Designing a minibinder against PqqD

The target is the pyrroloquinoline quinone biosynthesis peptide chaperone PqqD from Paracoccaceae.

Target sequence: MAERITLTEAHIVKMKRSVRLRFDKARGIQTMLAPERVVVLNETSVMILEALDGRSIGAILDDFAAKFTAPREAIAADVMTMLQDFTDKGYLEVA

Starting minibinder: SEDEIDELWEALYDFLEDAGPEGPIFEVPLSDGRVQRIDFVELSDEQQRRFFRVLRKHARAVLRALKKGDEEALRALRRKIAEEVVRELEAAQ

Predicted starting complex, target first:
């Protein structure tokens, strides 16, 4: 049984090779191709996924906090929830 | 191995992008004169599973054709896969 990893801000996560972002130009929406399904992404999820560039989650959160007016704690709650969910579903992995 | 499985999925995604450049729409003329259009956002979870099951069945042939740059084989695979998908999706209704 695969062991669940609880993410921390020190972690670095990346999209697995079996996952690919693909823009649906006909509908103007972003999608994620995964094994045996297509996931429709909201704008927040796209922004988070596009930020996965080898930095730690904490560094990404610092960058978002500098760019957006929301408190860092609120940003972190949303980002960590999404990253944890996608990691649990097998779309992301700890690098 | 996990690397081989990942390589097959990457090949299938490359194959899909070649078939239809405008997102997840898949437009292929069928032998009966219809044009099959597949819109992933309109498919049920079961229909998506059937679609990708057909793709996975042909994954090694797709990977081989992509590595060789065999455009004739890719066109033939695209048509064959589209006809199989139509049958699978119609059976799922």
């Amino acid at each position: 049984m695969a062991e669940r990893i609880t993410l921390t801000e020190a972690h670095i996560v990346k999209m697995k090779r079996s996952v690919r972002l693909r823009f649906d130009k006909a509908r103007g929406i972003q999608t994620m191709l995964a094994p045996e399904r297509v996931v429709v992404l909201n704008e927040t999820s796209v922004m988070i996924l596009e930020a996965l560039d080898g930095r730690s989650i904490g560094a990404i959160l610092d960058d978002f906090a500098a760019k957006f007016t929301a408190p860092r704690e609120a940003i972190a709650a949303d980002v960590m929830t999404m990253l944890q969910d996608f990691t649990d579903k097998g779309y992301l992995e700890v690098a | 191995s996990e690397d081989e499985i990942d390589e097959l999925w990457e090949a299938l995604y490359d194959f899909l992008e070649d078939a239809g450049p405008e997102g997840p729409i898949f437009e292929v003329p069928l032998s009966d004169g219809r044009v099959q259009r597949i819109d992933f956002v309109e498919l049920s979870d079961e229909q998506q599973r059937r679609f990708f099951r057909v793709l996975r069945k042909h994954a090694r042939a797709v990977l081989r054709a992509l590595k060789k740059g065999d455009e004739e084989a890719l066109r033939a695979l695209r048509r064959k896969i589209a006809e199989e998908v139509v049958r699978e999706l119609e059976a799922a209704q």

Every structure and outcome here comes from a model's prediction, and none from an experiment.

1. E10K/P24F gives a predicted decrease in binding, so the starting design remains the template. In its first helix, binder Glu10 forms a salt bridge with target Arg17 and a backbone hydrogen bond to target Arg20, while the binder's loop residue Pro24 rests against target Asp24. The variant has no reliable pose. Lysine may repel the arginines, and losing the proline may loosen the loop, but the two effects can't be separated.

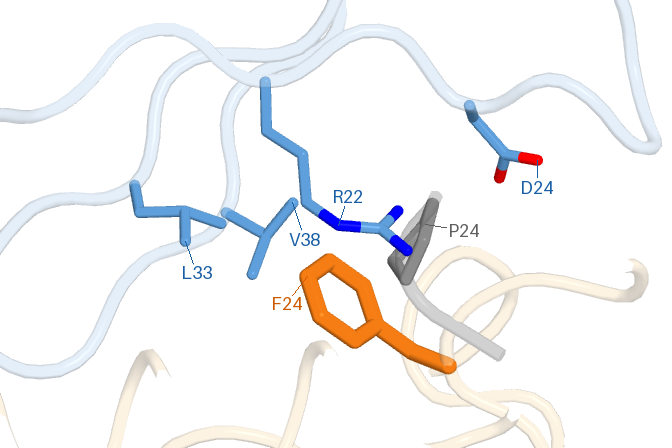
P24F near target Arg22, Asp24, Leu33 and Val38, with the old side chain gray, the new one orange and target residues blue. These views use one predicted model apiece and draw its polar contacts as dashes; the discussion ignores those that don't recur across predictions.

2. Swapping in V41L leaves an about equally good binder in the prediction. Val41, in a binder loop, touches target Arg27 and Ile29. Leucine keeps Arg27 but trades Ile29 for target Val38 and Val40, which looks like an even exchange of hydrophobic contact. The template keeps valine.

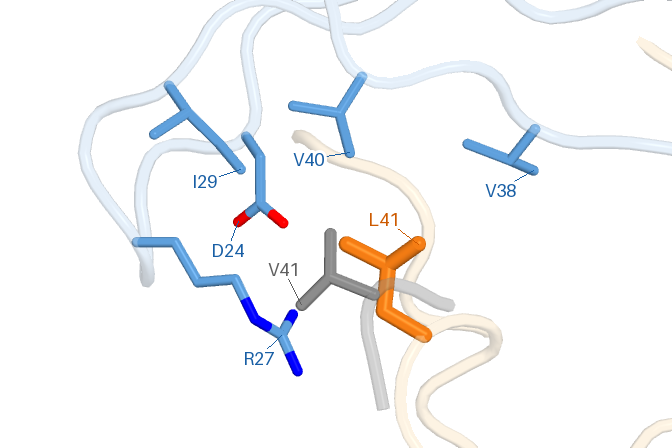
V41L with target Asp24, Arg27, Ile29, Val38 and Val40.

3. Y13D/D14Y is predicted to weaken binding and is dropped. Both positions are in the binder's first helix. Tyr13 lies against target Ser18, Arg20 and Leu33 and hydrogen bonds to the backbone of Ser18 and Ala34, while binder Asp14 pairs with target Arg20. The variant can't be placed with confidence. Exchanging the two probably moves both the ring and the charge away from their partners.

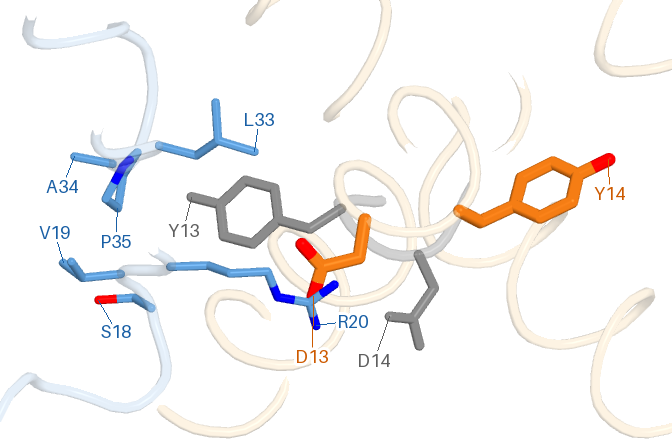
Y13D/D14Y with target Ser18, Arg20, Leu33 and Ala34.

4. The P24K/V41L variant underperforms the template in the model and is set aside. Its docking is too uncertain to show what replaces the contacts of binder Pro24 and Val41. Since V41L alone is neutral on this template, suspicion falls on P24K. Lysine could in principle pair with target Asp24, but the proline's rigidity may matter more.

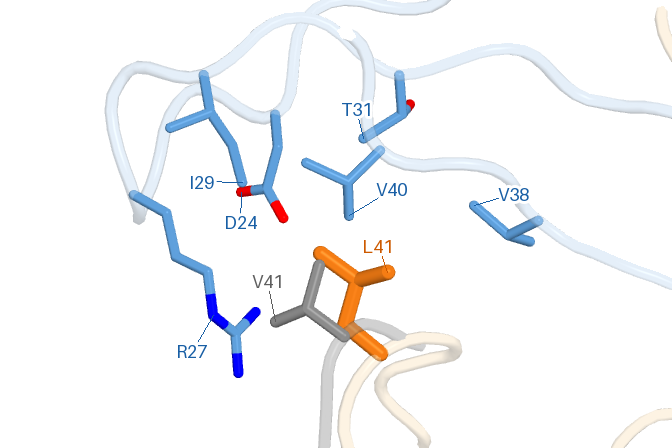
V41L with target Arg27, Ile29, Thr31, Val38 and Val40.

5. With D6L, the predicted interaction suffers, and the template stays as it is. Asp6, in the binder's first helix, sits against target Arg17, and no convincing complex emerges with leucine there. Target Lys16, Arg17 and Ser18 make this a polar, positive stretch, which plausibly suits a carboxylate better than a hydrocarbon.

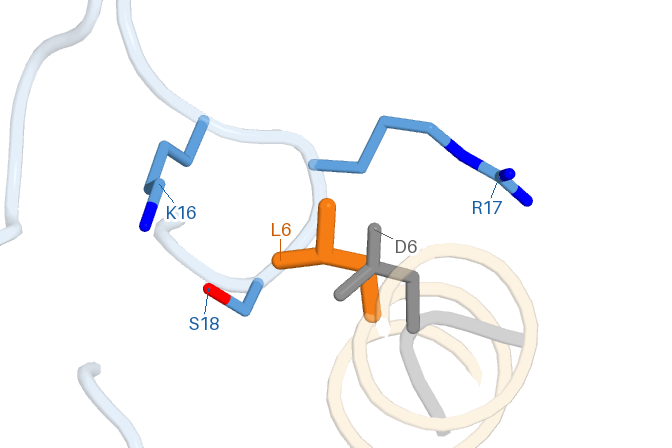
D6L beside target Lys16, Arg17 and Ser18.

6. For D39N/R56H, computed binding goes down, and neither mutation is kept. The binder's loop residue Asp39 forms a salt bridge with target Arg27, though it also lies close to the like charge of target Asp24. Binder Arg56, in the second helix, pairs with target Glu36. The variant's pose is unresolved. Removing both charges may cost more than relieving the repulsion gains.

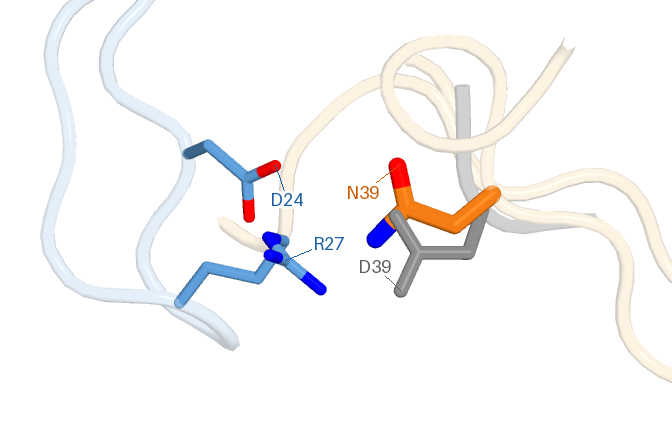
D39N with target Asp24 and Arg27.

7. Putting in D6V/V41L makes a weaker predicted binder, so the template is unchanged. Again there is no trustworthy pose from which to read contacts. With V41L neutral by itself here, D6V is the likelier cause. As in round 5, a hydrophobic residue replaces the binder's aspartate beside target Arg17, and valine is also a poor helix former.

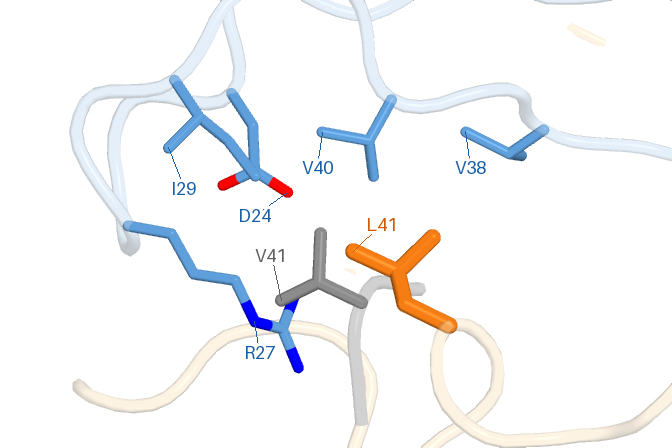
V41L among target Asp24, Arg27, Ile29, Val38 and Val40.

8. Y13Q/E22K weakens modelled binding and is discarded. The binder's loop residue Glu22 only grazes target Asp24, Lys25 and Ala26, whereas binder Tyr13 has the packing and hydrogen bonds described in round 3. The model finds no dependable arrangement for the variant. Glutamine can hydrogen bond but lacks the ring's broad surface, so I suspect that change, although E22K may contribute.

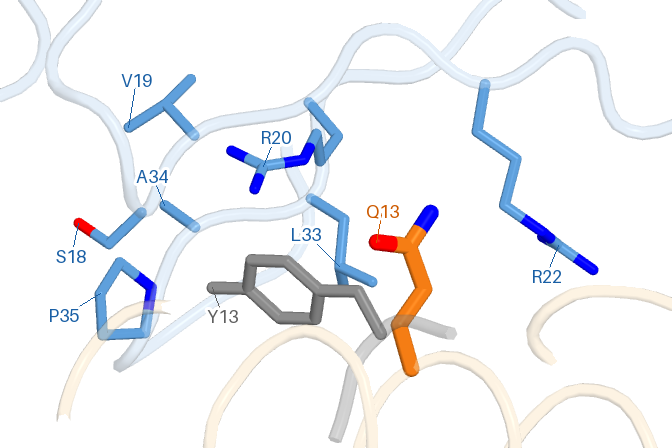
Y13Q with target Ser18, Arg20, Leu33 and Ala34.

9. D39W is predicted to outperform the template and replaces it. The binder gives up its salt bridge from position 39 to target Arg27, and the tryptophan lies along target Asp24, Lys25 and Ala26. The gain plausibly comes from replacing a charge next to Asp24 with a broad packing surface.

Other contacts shift too. Binder Asp6 gains a hydrogen bond to target Ser18, and binder Glu17 and Glu22 settle against target Arg20 and Phe23, respectively. Binder Tyr13 lets go of target Ser18, and binder Gln48 loses its hydrogen bond to the backbone of target Val38.

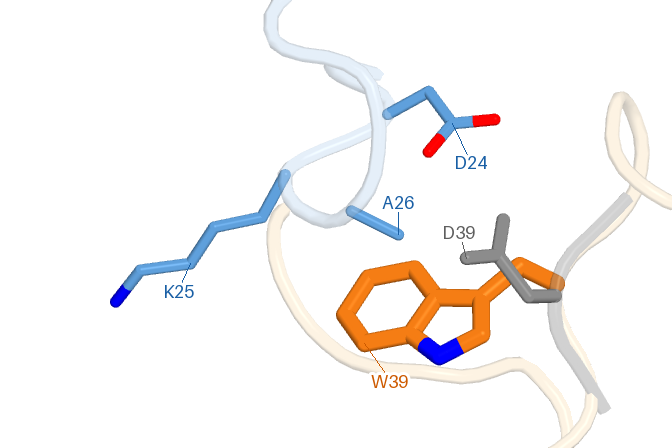
D39W with target Asp24, Lys25 and Ala26.

10. The modelled interaction suffers with P21L/I25F, and the D39W template stands. Binder Pro21, in a loop, makes a backbone hydrogen bond with target Phe23, and binder Ile25, in the first strand, brushes target Arg22. Neither replacement keeps a steady contact. The binder also loses the backbone hydrogen bond from Gly20 to target Arg22 and the new packing of Glu17 and Glu22, which suggests that the whole loop is disturbed.

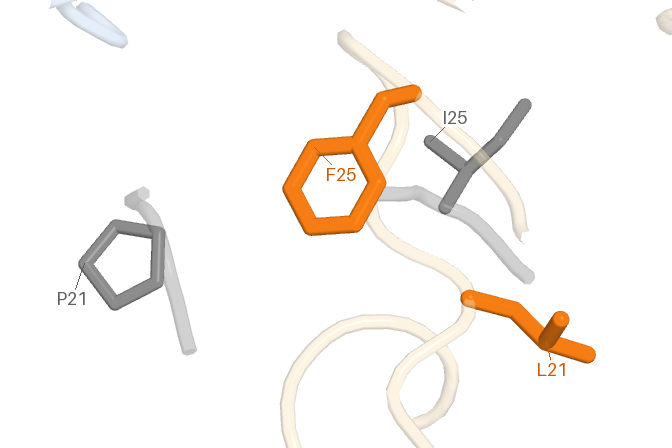
P21L/I25F, with no target residue near enough to be drawn.

11. V41L, now on the Trp39 template, brings a large predicted decrease in binding and isn't kept. Binder Val41 touches target Ile29 here, and the leucine variant has no credible pose. The contacts don't explain the difference from round 2, but a mutation that is neutral in one background evidently needn't be in another.

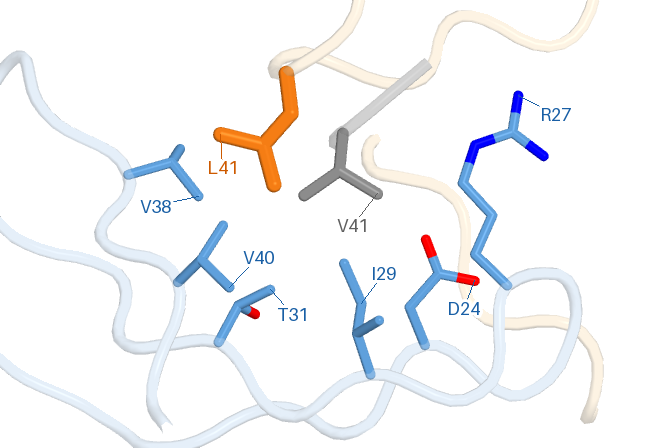
V41L near target Asp24, Arg27, Ile29 and Thr31.

12. Swapping in E10A/V41L yields a far stronger predicted binder, which becomes the template. Binder Ala10 gives up the salt bridge to target Arg17 but still touches that residue and keeps the backbone hydrogen bond to target Arg20. Binder Leu41 now reaches target Asp24, Arg27 and Thr31 as well as Ile29.

Elsewhere, binder Asp3 gains a backbone hydrogen bond to target Arg17, and binder Phe52 meets target Val38. Binder Glu2, Asp6 and Glu17 lose contacts with target Lys16, Arg17 and Arg20, respectively. Only E10A separates this variant from round 11, so alanine makes the difference in that background, perhaps by letting the helix seat more comfortably. How much leucine adds is not isolated.

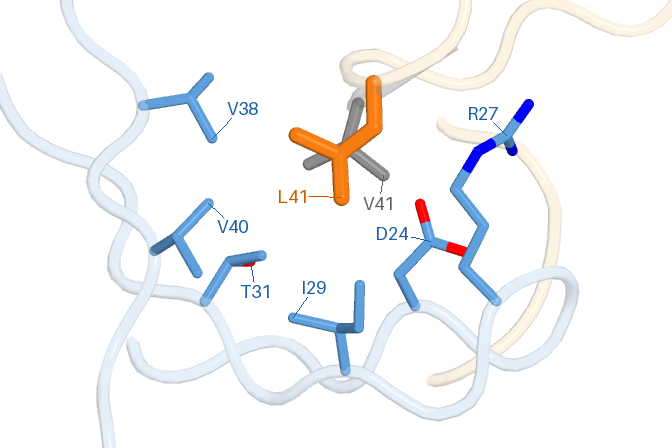
V41L with target Asp24, Arg27, Ile29, Thr31, Val38 and Val40.

13. W39D/L41V is computed to weaken binding, so Trp39 and Leu41 stay. Binder Asp39 recovers its salt bridge to target Arg27, along with its awkward closeness to target Asp24, and binder Val41 touches only Arg27. Binder Glu2 pairs with target Lys16 again, while binder Glu22 leaves target Phe23. The restored salt bridges apparently don't make up for the lost packing, and Ala10 alone doesn't account for the template's standing.

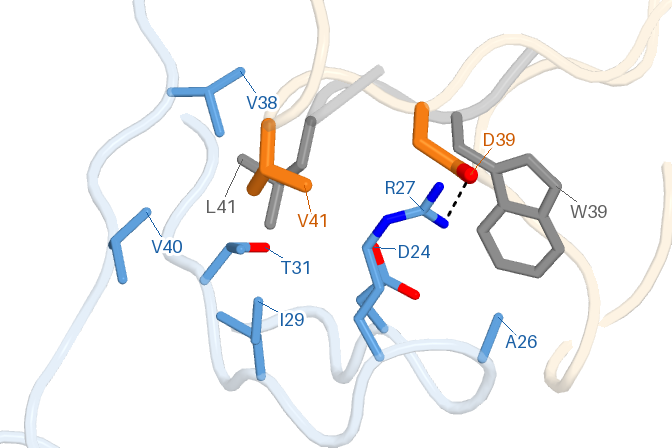
W39D/L41V with target Asp24, Ala26, Arg27, Ile29 and Thr31.

14. The I25W/W39Y variant falls far short of the template in the prediction and is dropped. In the template, binder Ile25 lies against target Arg22, and binder Trp39 covers target Asp24 and Ala26. No firm pose is found for the variant. Tryptophan at 25 may crowd the site, which would fit round 10, or tyrosine at 39 may cover too little.

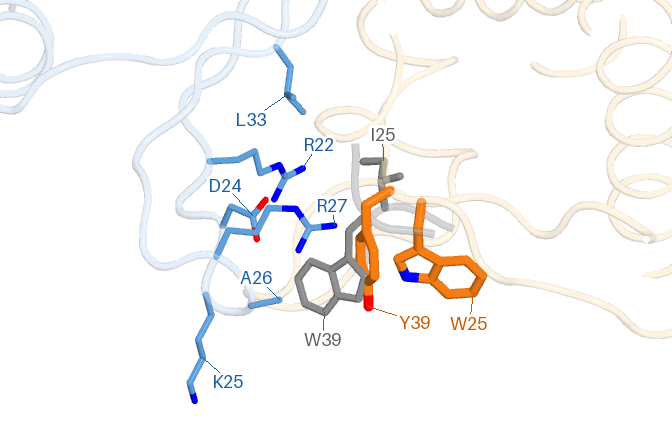
I25W/W39Y with target Arg22, Asp24, Lys25 and Ala26.

15. With F26W/E42A, the predicted interaction benefits, and both mutations join the template. Position 26, in the binder's first strand, has no lasting target contact with either ring. In the loop, binder Glu42 had a salt bridge to target Arg27, which alanine only skims. Binder Asp6 gains contact with target Lys16, and binder Asp3 loses its backbone hydrogen bond to target Arg17. These contacts don't explain the gain, and neither mutation can take the credit alone.

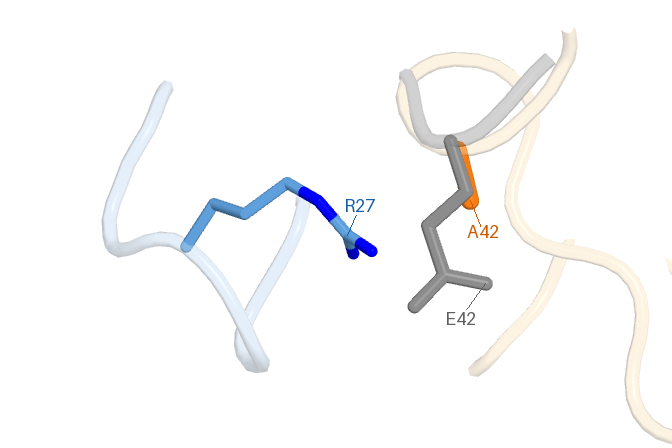
E42A beside target Arg27.

16. A10Y causes a large drop in predicted binding and is not adopted. Binder Ala10 sits against target Arg17 with its backbone bonded to target Arg20, and with tyrosine the model can't settle on a complex. The likely reason is limited room, which would fit alanine doing better than glutamate in round 12 and the lysine variant doing poorly in round 1.

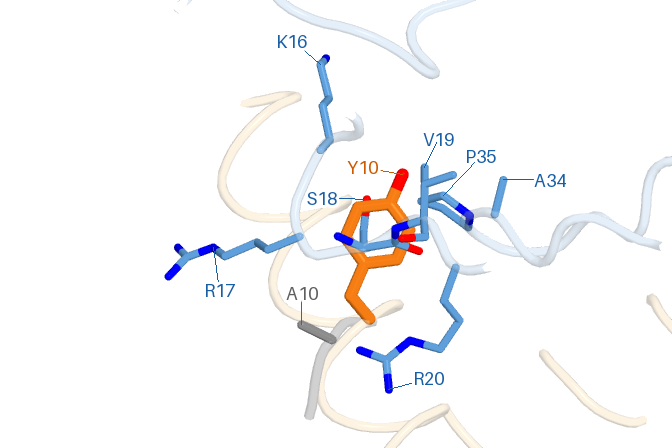
A10Y with target Arg17, Ser18, Val19 and Arg20.

The best design overall is the one from round 15, carrying E10A/F26W/D39W/V41L/E42A. It is predicted to bind far better than the starting design, and its modelled interface is confident.

Final sequence: SEDEIDELWAALYDFLEDAGPEGPIWEVPLSDGRVQRIWFLALSDEQQRRFFRVLRKHARAVLRALKKGDEEALRALRRKIAEEVVRELEAAQ

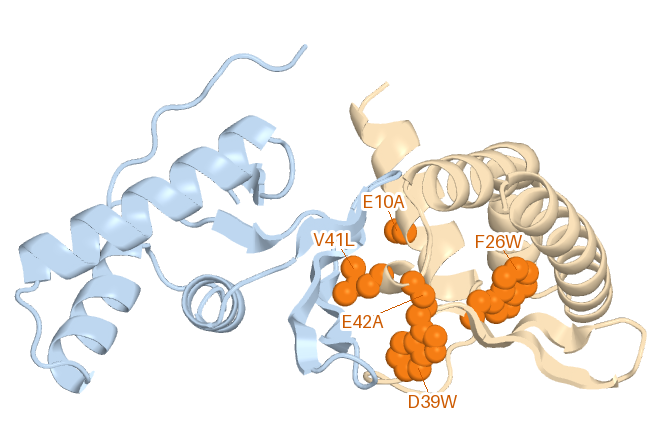
The whole final complex, with the target pale blue, the binder pale orange and the side chains that differ from the start as orange spheres.

So what does PqqD want? Along its basic stretch from Lys16 to Arg22, the predictions favor a binder helix with Asp6 hydrogen bonding to target Ser18, a small residue at 10, and Tyr13 lying against target Arg20, Leu33 and Ala34. Binder Asp14 and Asp18 supply acids for target Arg20 and Arg22. The adjoining loop holds Arg22 through the backbone of Gly20, Gly23 and Pro24, with Ile25 alongside.

Across the rest of the site, the predictions favor packing. Binder Trp39 covers target Asp24 and Ala26, and binder Leu41 reaches target Arg27, Ile29 and Thr31, though with Trp39 present, leucine fares well only alongside Ala10. Binder Phe40 and Phe52 meet target Val38, and binder Ile5 and Trp9 meet target Pro35. Salt bridges from binder positions 10, 39 and 42 appear dispensable.

The predictions argue against hydrophobic residues at binder position 6, bulk at 10, and an acid at 39 beside target Asp24. On weaker evidence from paired mutations, they also discourage replacing Tyr13, Pro21 or Pro24, or putting a large aromatic at 25.